# Reshaping a nanobody against a cytochrome C biogenesis protein

A lone tryptophan stood out in this binding site, sitting in a loop amid helices that mixed hydrophobic and charged side chains. It belonged to the target, a cytochrome C biogenesis protein from Veronia.

Target sequence: MAKNTLPSDSEKFAVVFTTYSDDAMGKLLIHTLLEEKWAACIQVYPVQSFYNWQGEIQSDDEKLVLIKTRRALFDGLCARILSLHSYEVPEIVMLPVMDGAADYLEWIKTNCRQA

Starting nanobody (VHH) sequence: QVQLQESGGGLVQAGGSLRLSCVASGRNFVVHEFVWFRQAPGKERKFVAAIVGELIEPAESVKGRFTISRDNAKNTVHLQMNSLKPEDTAVYYCHSFIDETLQQYWGKGTQVTVSS

A model of the two together, with the target as the first chain:
Amino acid sequence: MAKNTLPSDSEKFAVVFTTYSDDAMGKLLIHTLLEEKWAACIQVYPVQSFYNWQGEIQSDDEKLVLIKTRRALFDGLCARILSLHSYEVPEIVMLPVMDGAADYLEWIKTNCRQA
Amino acid sequence: QVQLQESGGGLVQAGGSLRLSCVASGRNFVVHEFVWFRQAPGKERKFVAAIVGELIEPAESVKGRFTISRDNAKNTVHLQMNSLKPEDTAVYYCHSFIDETLQQYWGKGTQVTVSS
């Protein structure tokens, strides 16, 4: 197909965000998610996190993880992240991919496990 | 359903060693994954070491001191803890994940206390 169109509902895609601060845990998480094909691609960015805790603004140095995957995989992906994450309530957020280059979206599809 | 049972905790002086074990039992399966976490009172749970497939990853704070190993025939993971420090004092939890059901399983924990 020569057109850049959104895939059907069964082929929807997502970017899932999570964070970590322990490099060994982060390495384990990234390699596991790719090896088990929960994700086609994972990008990692250093970030500084700011949040309220007991009336005070706190900050931490973390890594932000961007996970390119199929939307249908979110529940399983979330369970997998939770199984490896040291935080009891880690940040795990899904953003829908509304559109993308057709060949790139197909690449995500072929590099992820079946839902 | 899977049950995880830790053992081998106790009181040890700084510089000493302990060997923790975790046995997985229950339904008919092979457990491929074990993760050790630890939690000190009033603190967040921390990653200690994991064996997941062929990957072995100790946390940076325990690298060179702790070694994780697996005995597949007995569905058992071990955590060899050497050169123990007071900051290693915590309850140590064994954790496993079953891919077929996407379910997590936790042991009840074993106390490790390192006195100075």

All structures and binding effects described here were predicted by computation, and none was measured. A script chose the replacements and applied them to the best design so far, called the baseline. Replacements were always in the binder, either in its framework or in its three binding loops, CDR1 to CDR3. Residues are numbered sequentially along each chain, not by an antibody scheme.

1. Val52Thr in CDR2 came together with Phe97Leu in CDR3. The valine had rested on the target's Leu28, and the phenylalanine on its Ala79, Arg80 and Ser83. By the model, this design was far less likely to bind, and the starting sequence remained the baseline. No reliable bound arrangement emerged. Disturbing two hydrophobic contacts may have been too much, but neither replacement could be blamed alone.

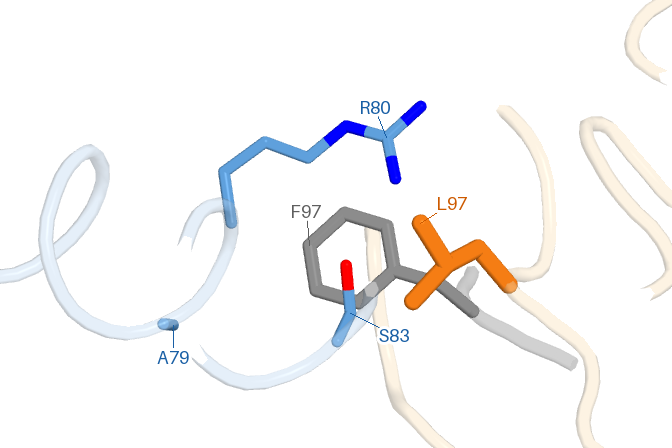
Phe97Leu is overlaid on the earlier pose, with the old side chain gray, the new one orange, and the target's Ala79, Arg80 and Ser83 blue. Only one of the repeated predictions is pictured each time, with dashes for its possible hydrogen bonds; the text follows the consensus of the predictions, so the two can differ.

2. Pro58Tyr changed a CDR2 residue that only grazed the target's Ala24. Predicted affinity was higher, and this design became the baseline. The tyrosine also just grazed Ala24, so the contacts did not explain the gain. Removing proline's constraint on the backbone may have helped.

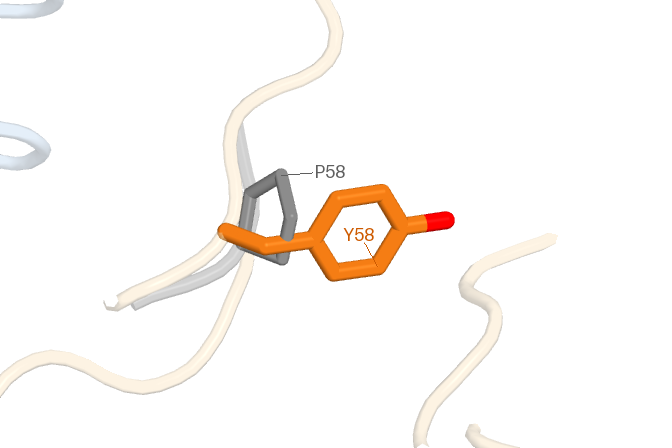
Pro58Tyr is shown with no target residue near enough to draw.

3. Asp99Glu lengthened an acidic CDR3 side chain lying near the target's Glu36, another negative charge. Predicted binding was about the same, and the replacement was not kept. Glutamate reached a salt bridge with the target's Arg113 but stayed near Glu36, where repulsion may have limited any benefit.

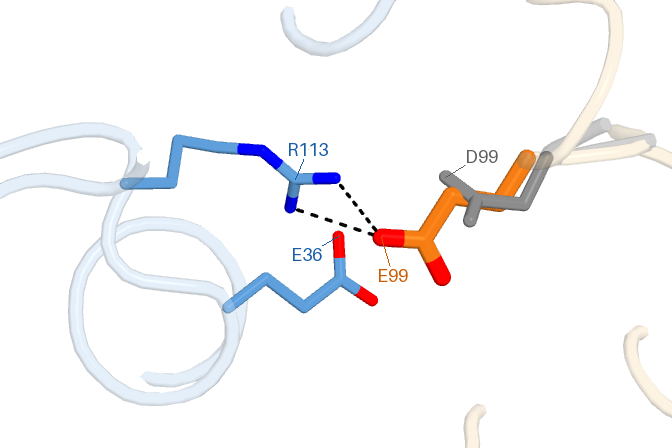
Asp99Glu appears with the target's Glu36 and Arg113.

4. Tyr58Phe took the hydroxyl off the ring that brushed the target's Ala24. Predicted affinity hardly moved, and tyrosine stayed. Phenylalanine made the same faint contact, suggesting that the hydroxyl contributed little.

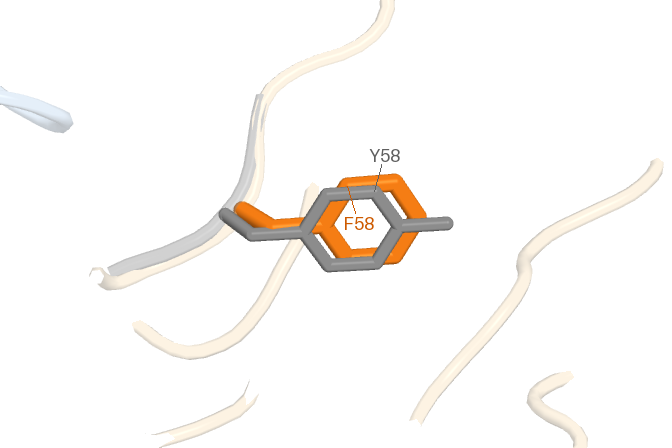
Tyr58Phe is shown without target residues, none being close enough.

5. Phe97Tyr added a hydroxyl to the ring lying against the target's Ala79, Arg80 and Ser83. The replacement was computed to be unfavorable and was dropped. Tyrosine still met Arg80 and Ser83 but lost Ala79, perhaps because its polar tip kept the ring from settling against that small nonpolar side chain.

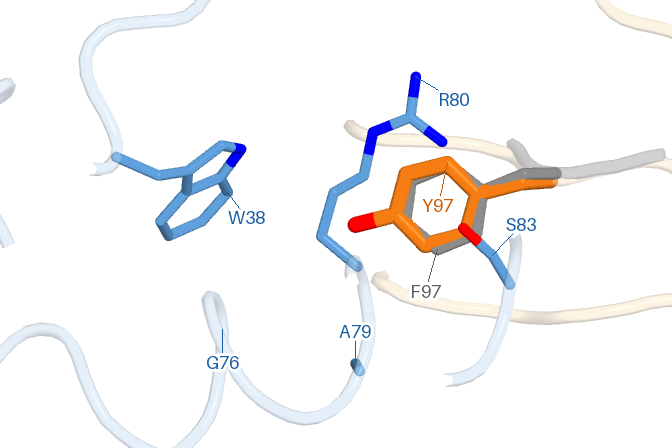
Phe97Tyr is drawn among the target's Trp38, Gly76, Ala79, Arg80 and Ser83.

6. Glu33Tyr replaced the CDR1 acid that formed a salt bridge with the target's Arg80. The model made this design much less likely to bind, so the baseline held. The binder could not be placed with confidence. Loss of the charge pair and the bulk of the new ring were both plausible causes.

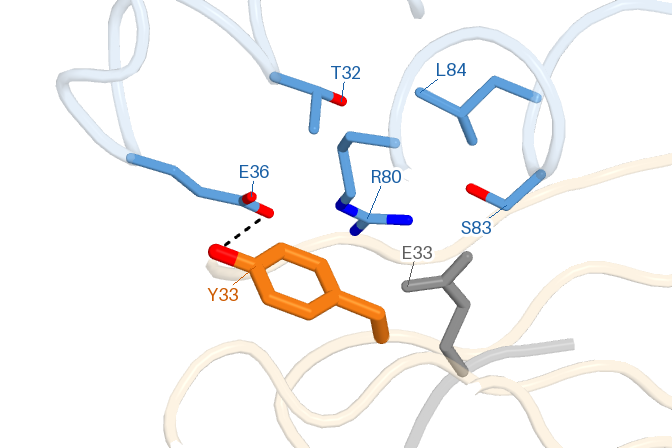
Glu33Tyr is shown with the target's Thr32, Glu36, Arg80, Ser83 and Leu84.

7. Glu57Phe in CDR2 was paired with Phe97His. The glutamate had lain against the target's Lys27 and Leu28, forming a salt bridge with the lysine, while the phenylalanine covered Ala79, Arg80 and Ser83. The design was predicted to bind far worse and was discarded. Phe57 kept both neighbors without the salt bridge, and His97 retained only Arg80. The binder also shifted, separating its Phe37 and Leu55 from the target's His85 and Leu28, respectively. Either replacement could have driven these losses.

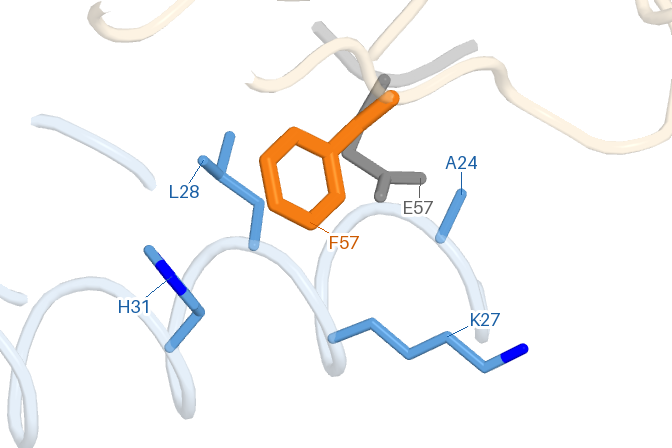
Glu57Phe appears beside the target's Ala24, Lys27, Leu28 and His31.

8. Leu55Ser and Glu57Met were both in CDR2. The leucine had leaned on the target's Leu28 and His31, and the glutamate had touched Leu28 and paired with Lys27. This design was expected to be a weaker binder, and neither replacement was kept. Serine only skimmed the target's Glu35, while methionine met Ala24 and Leu28. Lost hydrophobic packing, the lost salt bridge, or both probably accounted for the decline.

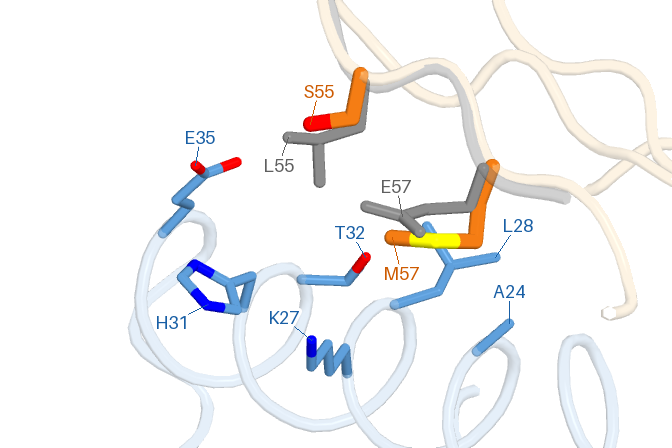
Leu55Ser and Glu57Met are drawn with target residues including Ala24, Lys27, Leu28, His31 and Glu35.

9. Glu33Ile put a branched hydrocarbon in place of the acid paired with the target's Arg80. Predicted affinity was lower, and glutamate stayed. Isoleucine lay against the target's Glu36 in a shifted pose. The binder's Phe37 traded His85 and Ser86 for Leu84, its Phe47 left Met25, and its Val35 and Val52 picked up Leu28 and His31, respectively. The new packing apparently did not make up for the missing salt bridge and framework contacts.

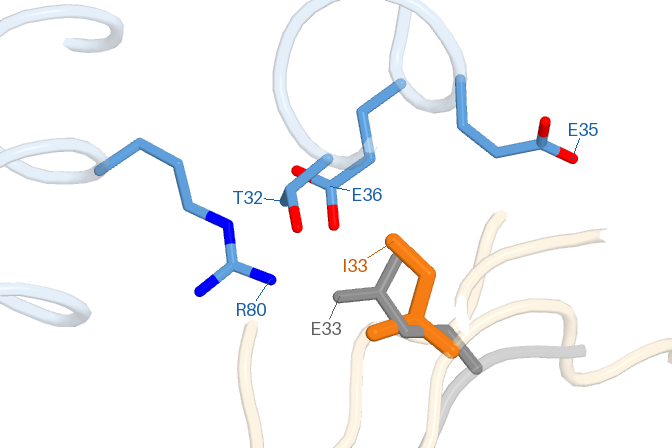
Glu33Ile is shown near the target's Thr32, Glu35, Glu36 and Arg80, with the old binder overlaid on the new pose.

10. Asp99Thr removed the negative charge near the target's Glu36. The replacement was computed to be roughly neutral and was not carried forward. Threonine made only glancing contact with the target's Glu36, Trp38, Arg80 and Arg113. Relieving the repulsion seemed to be worth little by itself.

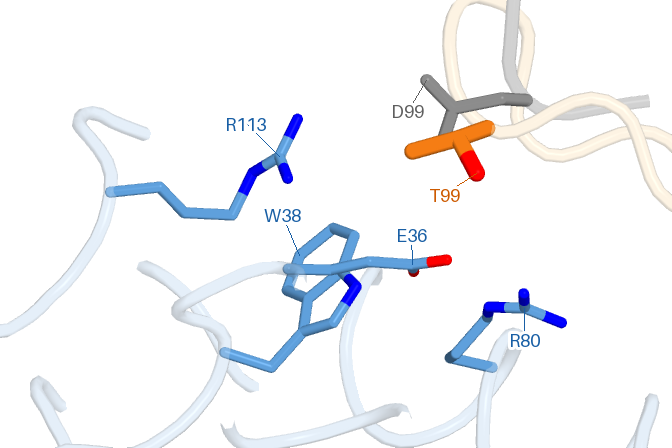
Asp99Thr appears with the target's Glu36, Trp38, Arg80 and Arg113.

11. Leu102Phe enlarged the CDR3 residue resting on the target's tryptophan, Trp38. The design was predicted to bind worse, so leucine remained. Phenylalanine kept Trp38 and added the target's Gly76, leaving the decline unexplained by contacts. A rigid ring may simply have fitted less comfortably.

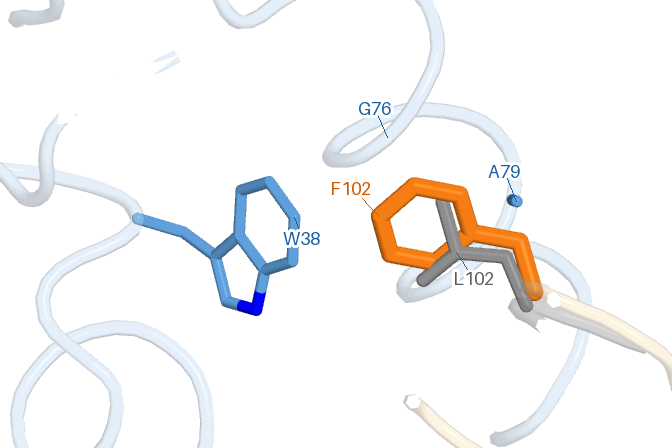
Leu102Phe is drawn beside the target's Trp38, Gly76 and Ala79.

12. Glu57Lys came with Tyr58Thr. The glutamate had contacted the target's Leu28 and paired with Lys27, and the tyrosine had brushed Ala24. Predicted affinity was much lower, and the baseline stood. Lys57 still touched Lys27 and Leu28 without the salt bridge, and Thr58 still brushed Ala24. Placing a positive charge beside the target's lysine was a plausible cause, although losing the ring at position 58 may also have mattered.

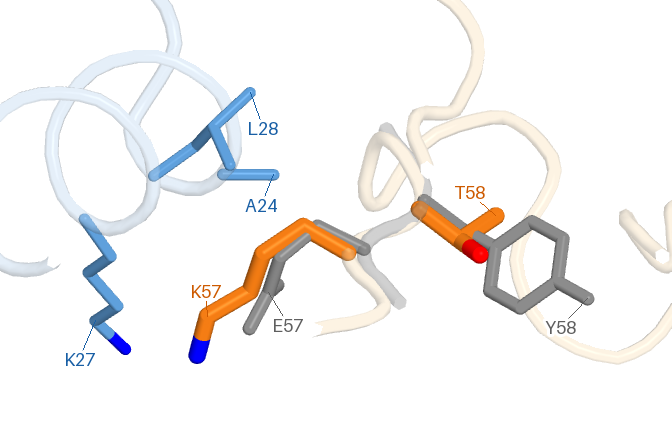
Glu57Lys and Tyr58Thr are shown with the target's Ala24, Lys27 and Leu28.

13. Ala50Met extended a small CDR2 side chain in light contact with the target's Leu28. By the model, binding became far less likely, and alanine was retained. No dependable pose was found, possibly because methionine needed more room than the interface offered.

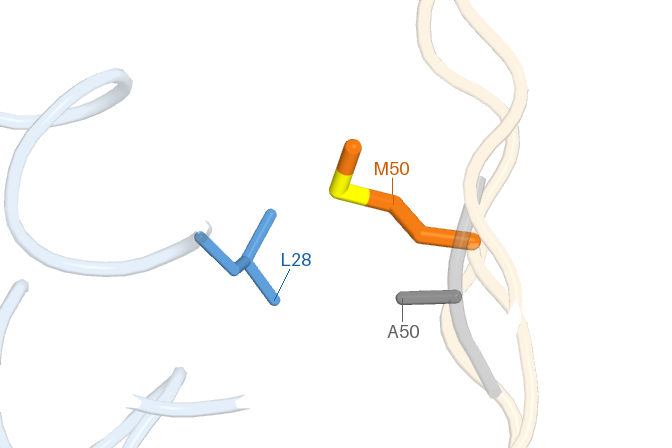
Ala50Met appears next to the target's Leu28.

14. Leu55Tyr brought an aromatic ring to the position touching the target's Leu28 and His31. This design was expected to be a stronger binder and became the baseline. Tyrosine kept both partners, perhaps covering them better with its broad face. Elsewhere, the binder's Glu57 gained contact with Ala24, its Val52 left Leu28, and its Lys63 came near the like-charged Lys27 of the target.

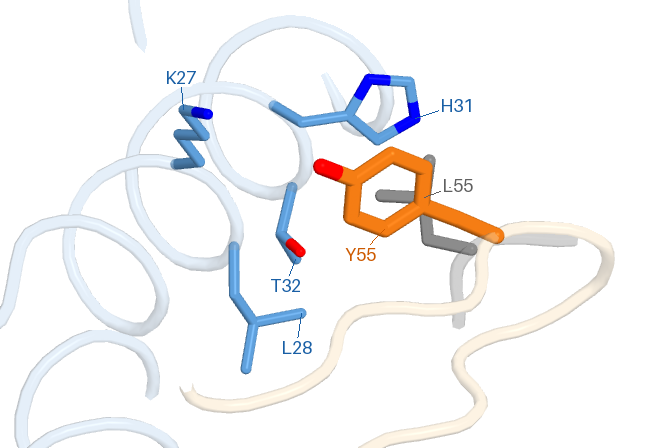
Leu55Tyr is drawn with the target's Lys27, Leu28, His31 and Thr32.

15. His95Asn and Asp99Glu were combined in CDR3. The histidine had sat against the target's Ser83 and hydrogen-bonded to its backbone. In this baseline, the aspartate paired with the target's Arg113 while lying near Glu36. Together the replacements were computed to be favorable, and both were carried forward. Asn95 scarcely reached Ser83, while Glu99 kept the salt bridge and was clear of Glu36. Reduced repulsion may have helped, but Asp99Glu alone had been neutral on an earlier baseline, so neither replacement could claim the gain.

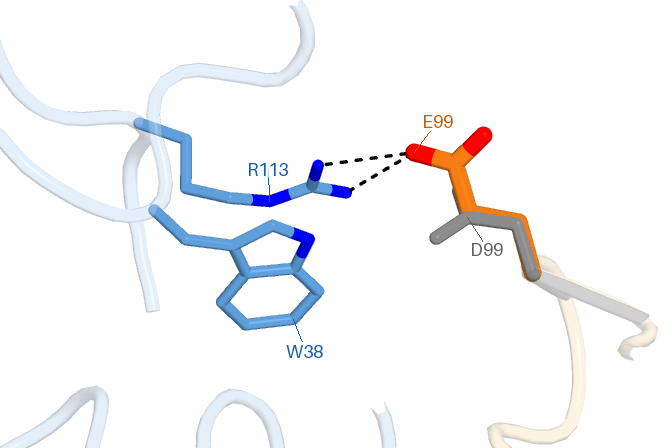
Asp99Glu is shown with the target's Trp38 and Arg113.

16. Phe97Ile exchanged the ring on the target's Ala79, Arg80 and Ser83 for a branched side chain. The design was predicted to bind much worse and was set aside. Like tyrosine, isoleucine kept Arg80 and Ser83 but lost Ala79, suggesting that this spot needed phenylalanine's shape as well as its hydrophobicity.

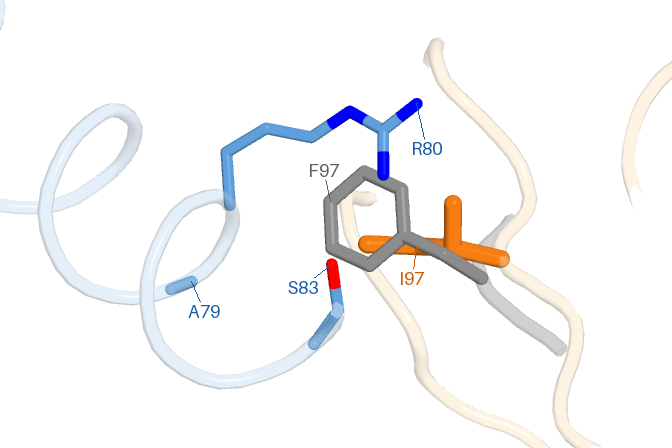
Phe97Ile appears with the target's Ala79, Arg80 and Ser83.

17. Glu33Asp shortened the acid that paired with the target's Arg80 and lay near its Glu36. Predicted affinity was essentially unchanged, and the baseline kept glutamate. Aspartate preserved both the salt bridge and the proximity to Glu36. Alongside the tyrosine and isoleucine results, this suggested that charge mattered more than length.

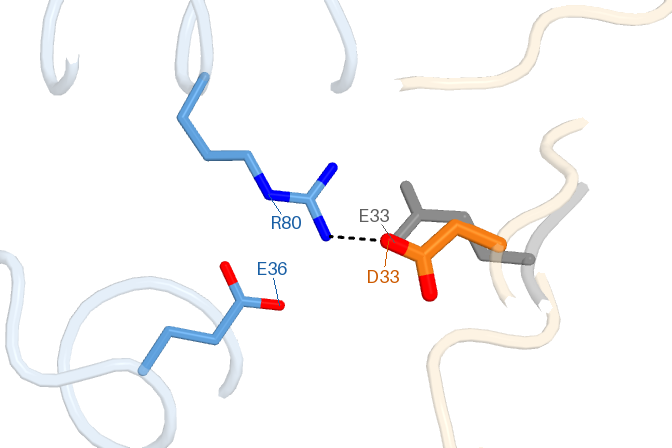
Glu33Asp is drawn with the target's Glu36 and Arg80.

The best overall was design 15, which carried Leu55Tyr, Pro58Tyr, His95Asn and Asp99Glu. It was predicted to bind far better than the starting nanobody, and its interface was modelled with confidence.

Final sequence: QVQLQESGGGLVQAGGSLRLSCVASGRNFVVHEFVWFRQAPGKERKFVAAIVGEYIEYAESVKGRFTISRDNAKNTVHLQMNSLKPEDTAVYYCNSFIEETLQQYWGKGTQVTVSS

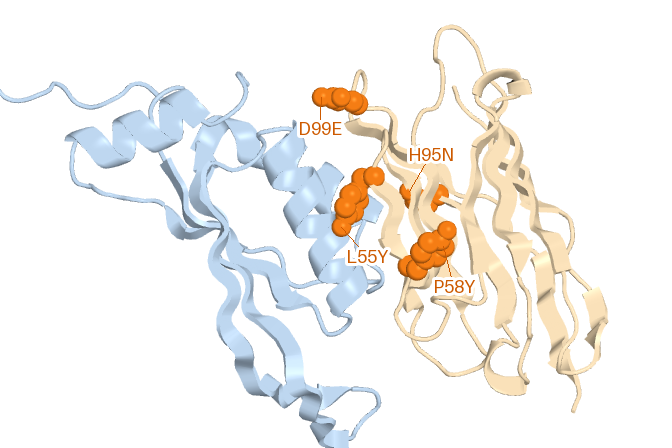
The final complex shows the target in pale blue and the binder in pale orange, with side chains that differ from the start as orange spheres.

Around the target's Arg80, the predictions favored a binder with an acid of either length at position 33 and phenylalanine at 97, lying across Ala79, Arg80 and Ser83. Leucine suited binder position 102, against Trp38. Position 99 was tolerant, and its glutamate, paired with the target's Arg113, was part of a gain only alongside Asn95.

Around the target's Leu28, they favored a small residue at binder position 50, tyrosine at 55, and an aromatic ring at 58 despite its slight contact. Glu57 appeared worth keeping, although it was never replaced alone and its salt bridge was absent from the final model. The framework carried part of the interface too, with Phe47 on the target's Ala24, Met25 and Leu28, and Phe37 on its Leu84, His85 and Ser86.

The predictions argued against uncharged residues at binder position 33, substitutes for Phe97, and extra bulk at 50 or 102.